# A helical minibinder for a LexA-type DNA-binding domain

Target sequence: METKVTAALTPAQRKVFRAIIQFMDQNHYPPTVREVADLAGNLSTSTVHAHLQKIREKGYIGFISTKPRALWINERSETAYEQYSANHI

Starting binder sequence: SEEEERELKEEVAPMLRRTVRYLIRALRRIVRRGRREGKSKEEIIEEVKREGAKFYQNYGTLFELIKDNPEPEQRFKRKLREVLAKVRAQ

Predicted structure:
Amino acid sequence: METKVTAALTPAQRKVFRAIIQFMDQNHYPPTVREVADLAGNLSTSTVHAHLQKIREKGYIGFISTKPRALWINERSETAYEQYSANHI
Amino acid sequence: SEEEERELKEEVAPMLRRTVRYLIRALRRIVRRGRREGKSKEEIIEEVKREGAKFYQNYGTLFELIKDNPEPEQRFKRKLREVLAKVRAQ
């Protein structure tokens, strides 16, 4: 995911963010942490949690770690989502 | 904290308003595809109901988070009923 919106993410964080985008494109609802972990290359849920916190701090998503599917893409990230969908559908 | 919760609700409400538009478009595509493929009215209704229920359930946490601002949830339910009514009327 190499857009202006995602330029601040590390490669590992981009991988997690792409998994979120892919899941939402396929399903139209937010993934659980486990579903993200599986899609991002079978990462541990603790590793995914750490990445999600950083992605949230950078303003790309909202995330509440204690509630299921409490994850959303904010407006800053919607352009990246649209570009990913156009390129990978 | 109460301040953090307020900030999250401010992010979530406009995001859900946009999301409801996307979800309803997805349901309308199901209707159009079903018509092209010659599916019965009943088959299309059941598919729309099933996908609509799945969307509603899987967004439940976020609708609950902003339950004191129920407009996005109410809009989703209303629009879903409109999609189903349109299919039934054909």

The target was a LexA repressor DNA-binding domain-containing protein from Jeotgalibacillus, or possibly one domain of it. The site combined a strand carrying target W72, loops around target Y29 and P68, and helices bearing the acidic target residues D25, E78 and E82. The 90-residue binder faced it with two helices, the first lying across the strand and the second against the loops.

All structures and binding outcomes described here came from computation, not measurement. Each variant was made from the incumbent, the best binder so far, and compared with it.

## The target strand and its neighboring loops

K54Y replaced a lysine in the binder's second helix that rested against target Y29. The variant ranked worse. It could not be placed reliably on the target, so no contacts explained the loss.

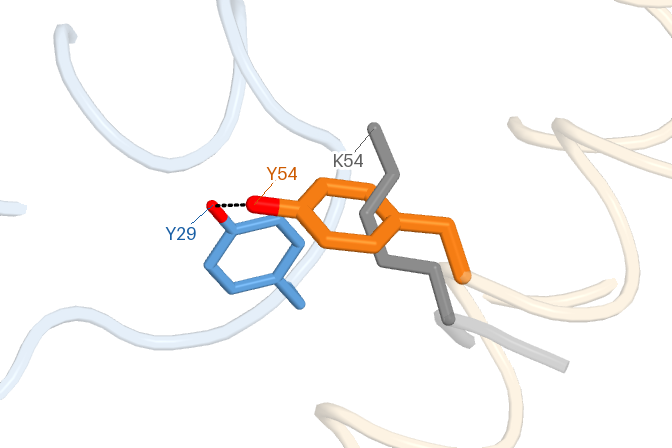
Binder K54Y beside target Y29, with the old side chain in gray, the new one in orange and the target in blue. Each close-up shows one of several predicted models, with close polar atoms joined by dashes; only those that persist from model to model count as bonds in the text.

R18P and L62E together altered a salt bridge to target E78 and a nonpolar contact with target A70 and W72. Predicted affinity was far lower, and no dependable complex emerged. Proline may have distorted the first helix, or glutamate may have resisted burial.

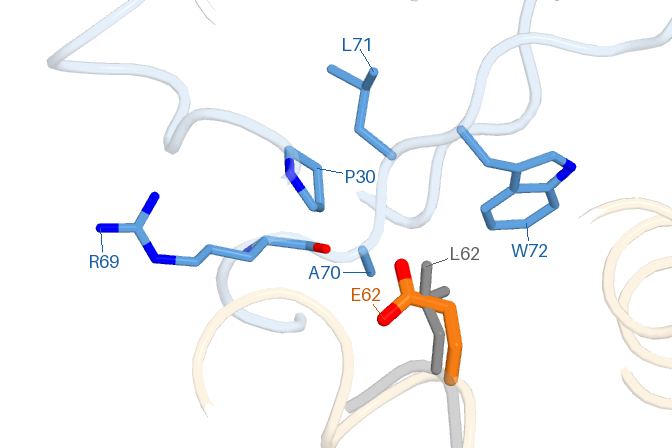
L62E near target A70 and W72, with the variant laid onto the earlier design's pose.

L8W enlarged a leucine touching target I64 and W72, while E11V removed a hydrogen bond to that tryptophan. The pair was computed to be unfavorable and left the binding geometry uncertain. Either crowding or the missing bond could have been responsible.

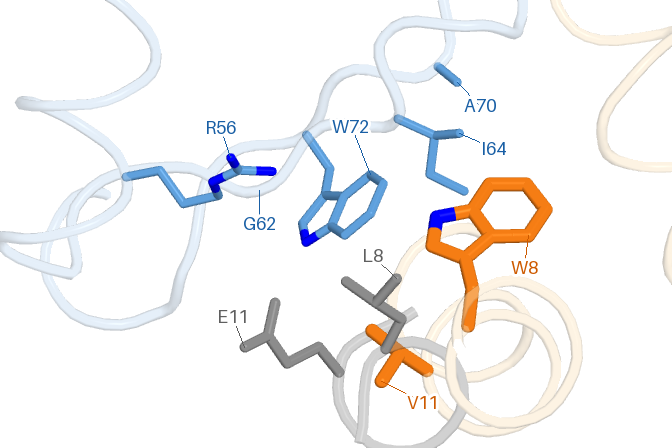
L8W and E11V near target I64, A70 and W72.

R18E reversed the charge of the arginine paired with target E78. This variant was predicted to bind far worse and had no well-defined placement. Repulsion from target E78 and nearby E75 was a plausible cause.

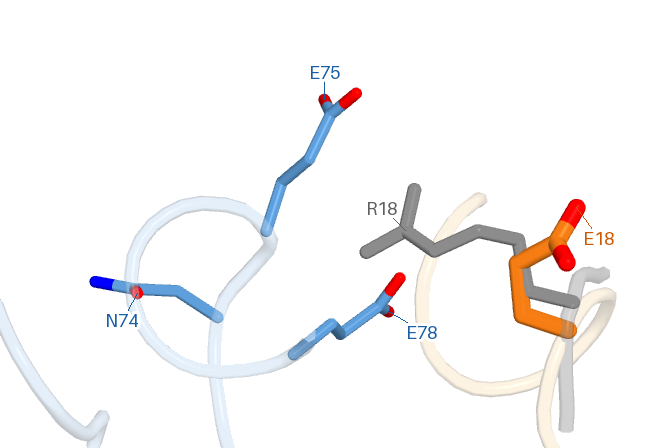
R18E near target E75 and E78, with the variant laid onto the earlier design's pose.

L8F put a ring where leucine met target I64 and W72, and L62V shortened the side chain against target A70 and W72. The combination ranked worse, with no reliable structure. Keeping both positions nonpolar was apparently insufficient, although neither mutation could be blamed individually.

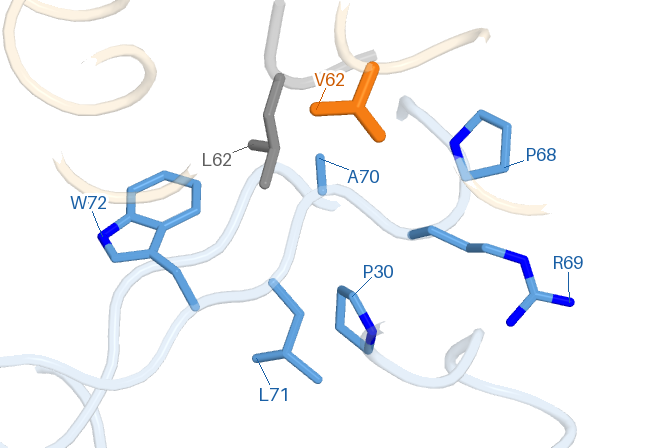
L62V near target P30, A70 and W72.

L62I changed only the branching of the leucine against target A70 and W72. Predicted affinity was essentially unchanged, and the starting design remained the incumbent. Isoleucine retained just the target W72 contact, while binder L8 parted from target I64 and binder K54 from target Y29. A nonpolar side chain of leucine's size seemed adequate.

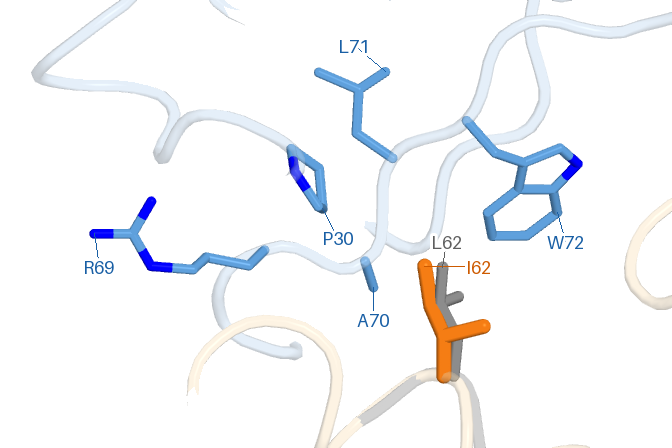
L62I beside target A70, L71 and W72.

## The loop around target P68

T61Y replaced a threonine that touched target K67 and hydrogen-bonded to the backbone of target P68. It came with L65I, at a leucine that only grazed target I64. The variant was predicted to bind far better and became the incumbent.

Binder Y61 kept the backbone bond and also lay against target P68, while binder I65 met target K67. The whole binder shifted: its L8, E11 and V12 left target W72, and its L8, E11 and M15 reached target K67, I64 and A70, respectively. Aromatic rings pair well with proline, which may have helped, but the two mutations and the shift could not be disentangled.

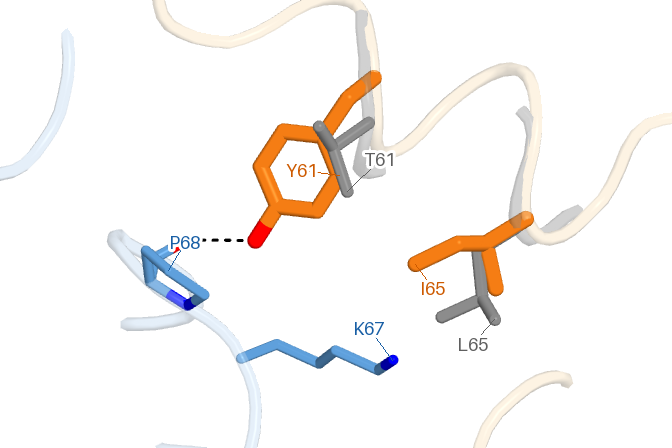
T61Y and L65I beside target K67 and P68, with the old binder laid onto the new pose.

L62R introduced a charge at a leucine that now only brushed target K67, P68 and R69. It ranked far worse, and its placement was unresolved. A long cationic side chain probably suited neither the available space nor this basic loop.

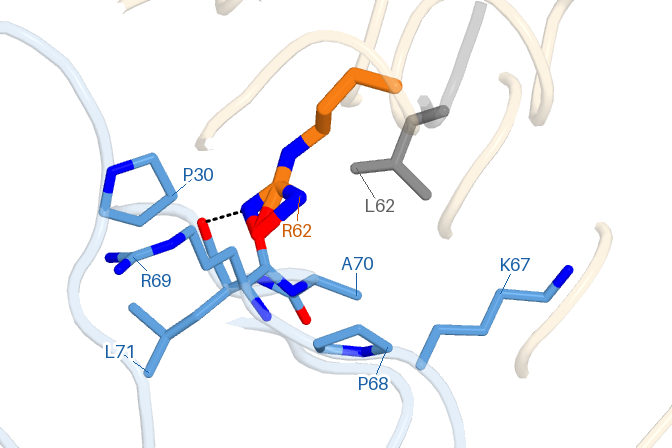
L62R near target K67, P68 and R69.

## The region from target D25 to P30

A26S added a hydroxyl to the alanine against target H28. The mutation was computed to be strongly unfavorable. No trustworthy complex was available to explain so large an effect, though the position may have had little room for an extra polar group.

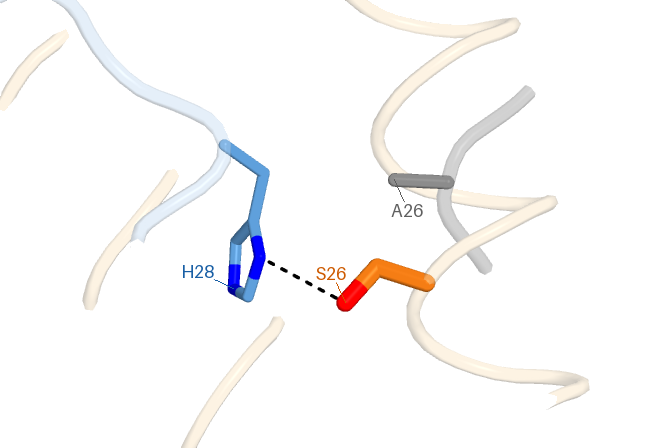
A26S beside target H28.

T19N changed a threonine touching target P30, and A26G removed the methyl group against target H28. Predicted affinity was higher, and both mutations were carried forward. Binder N19 still touched target P30 and added a hydrogen bond to the backbone of target L71, whereas binder G26 scarcely reached target H28. Binder M15 also gained target L71, and binder R29 engaged target D25 and S85. An amide suits exposed strand backbone, making the new bond a plausible contributor, though neither mutation was tested alone.

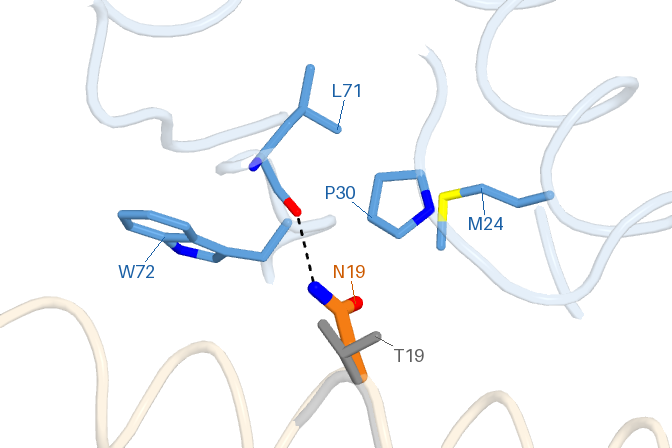
T19N near target P30 and L71.

R29D reversed the charge of an arginine that formed a salt bridge with target D25, hydrogen-bonded to target Y81 and touched target S85 and I89. The variant ranked about level with the incumbent and was not kept. Aspartate made no persistent contact, suggesting that these peripheral interactions contributed little.

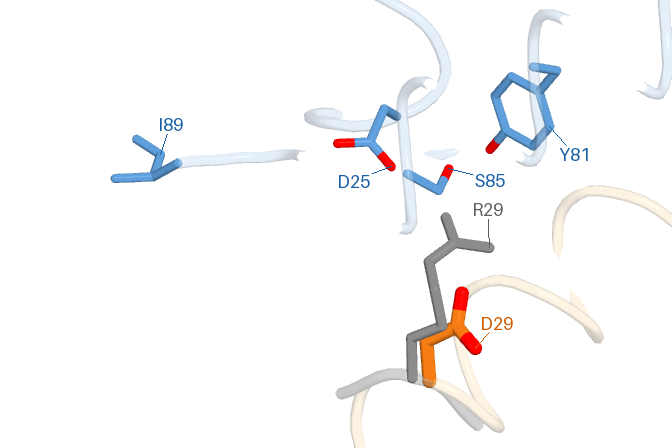
R29D near target D25, Y81, S85 and I89.

R25D replaced the salt-bridge partner of target E82, and K54P replaced the lysine against target Y29. Binding was predicted to be far worse, with no credible docking arrangement. Charge repulsion, a proline-disrupted second helix, or both could account for this.

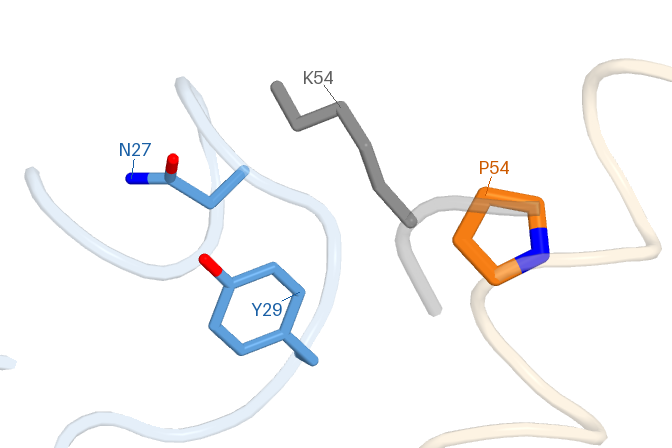
K54P near target N27 and Y29.

Y59M exchanged a tyrosine nestled against target Y29, P30 and R69 for a flexible thioether. The mutation was computed to be favorable and joined the incumbent. Methionine kept the same partners, while contacts lapsed between binder M15 and target L71, binder R18 and target E78, and binder E51 and target H28. The contacts alone did not explain the gain; methionine perhaps conformed more easily to this surface.

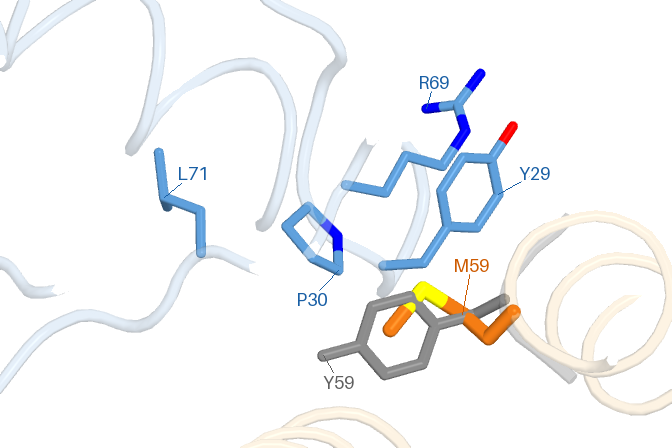
Y59M beside target Y29, P30 and R69.

R29N neutralized the arginine contacting target D25, S85 and I89, and R32E changed one with no consistent target partner. Predicted affinity hardly moved, so the incumbent stood. Binder N29 only skimmed target S85, binder E32 stayed unengaged, and binder E51 regained its hydrogen bond to target H28. The salt bridge to target D25 again appeared dispensable.

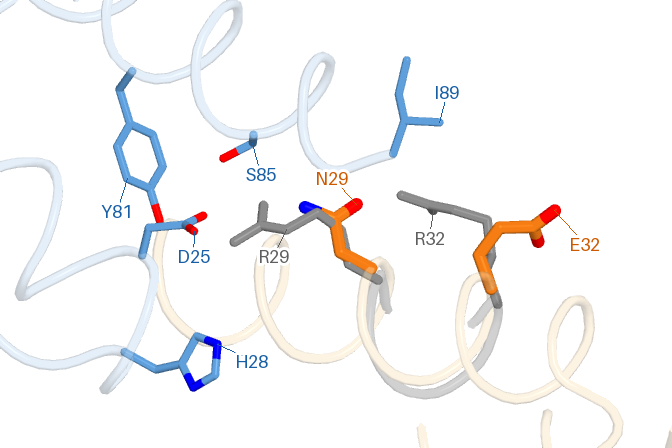
R29N and R32E with target D25, H28 and S85.

K54H placed an imidazole where lysine met target Y29. It was computed to be roughly neutral and was not adopted. Histidine made only glancing contact with that tyrosine, while binder R18 recovered its salt bridge to target E78 and binder R29 its hydrogen bond to target Y81. Close contact here seemed optional, so the earlier tyrosine may have been too bulky.

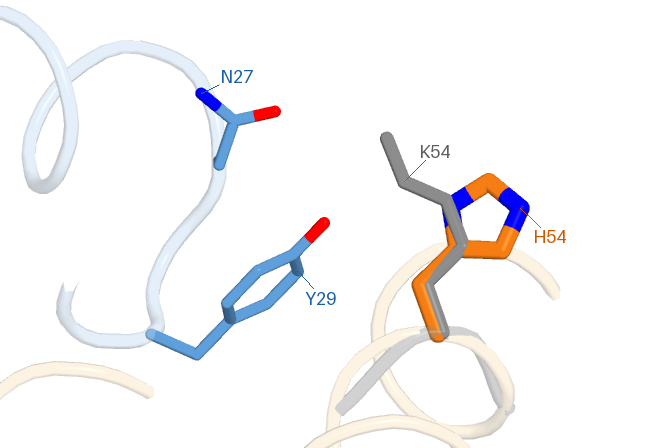
K54H near target N27 and Y29.

## The segment from target I64 to L71

N19D altered the asparagine that touched target P30 and bonded to the target L71 backbone. Alongside it, Y61M replaced the tyrosine that lay against target K67 and P68 and bonded to the latter's backbone. The variant ranked far worse and could not be positioned with confidence. Neither aspartate nor methionine normally donates a side-chain hydrogen bond, so both backbone links may have suffered, though their shares were unknown.

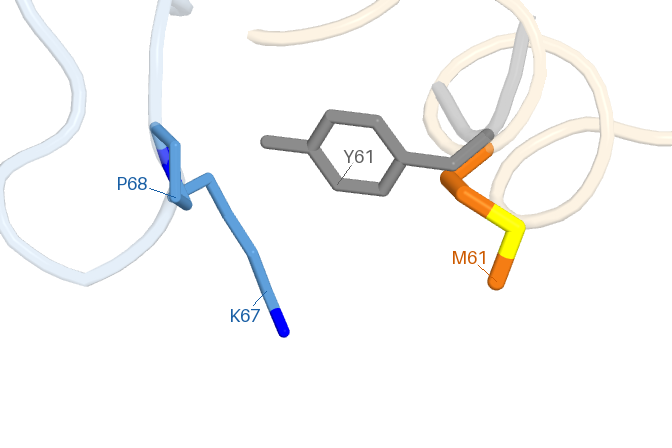
Y61M near target K67 and P68, with the variant laid onto the earlier design's pose.

L8T put a smaller, polar residue in place of the leucine against target I64 and K67. It was predicted to bind about as well as the incumbent, which was retained. Threonine kept both partners; binder R18 regained target E78, and binder Y61 lost target K67. This position seemed not to need a large side chain.

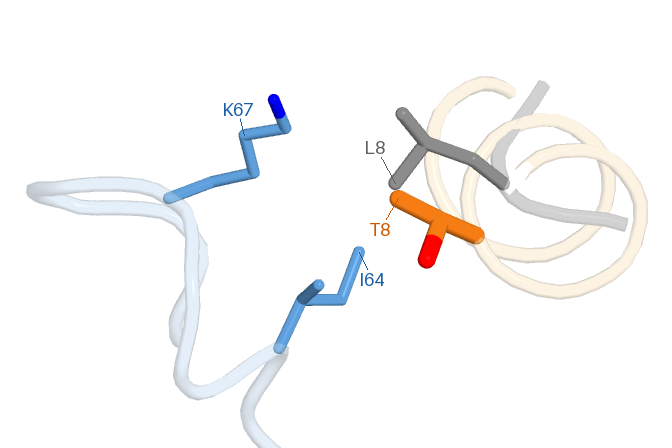
L8T beside target I64 and K67.

## The interface as a whole

The best design carried T19N, A26G, Y59M, T61Y and L65I. It ranked far better than the start, and its interface was predicted with confidence.

Final binder sequence: SEEEERELKEEVAPMLRRNVRYLIRGLRRIVRRGRREGKSKEEIIEEVKREGAKFYQNMGYLFEIIKDNPEPEQRFKRKLREVLAKVRAQ

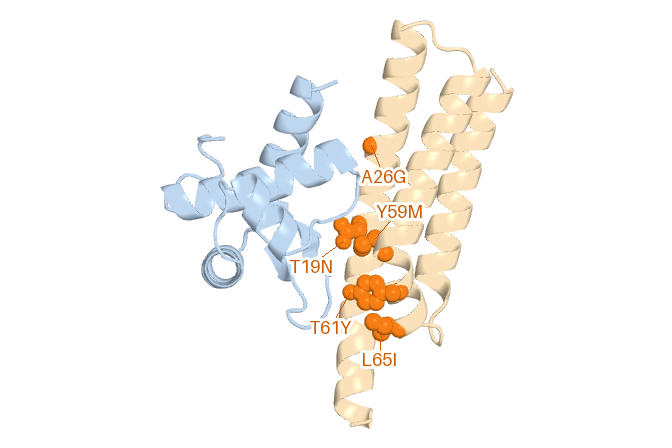
The final complex, with the target in pale blue, the binder in pale orange and side chains that differ from the start as orange spheres.

The predictions favored a binder that covered the target's loops and hydrogen-bonded to exposed backbone. At target K67 and P68, this meant binder Y61 together with I65. At target L71, it meant the amide of binder N19, introduced together with G26. Against target Y29, P30 and R69, flexible methionine was preferred to tyrosine at binder position 59, the only gain traced to a single mutation. Binder M15, Y22 and N58 also lined the modelled interface but were never varied.

The predictions further favored a leucine-sized nonpolar residue at binder position 62 and a very small one at 26, while position 29 tolerated change. They disfavored glutamate at binder position 18, serine at 26, tyrosine at 54 and arginine at 62. On the weaker evidence of paired mutations, they also argued against prolines within the binder's helices, large rings at its position 8, and acids at its positions 19, 25 and 62.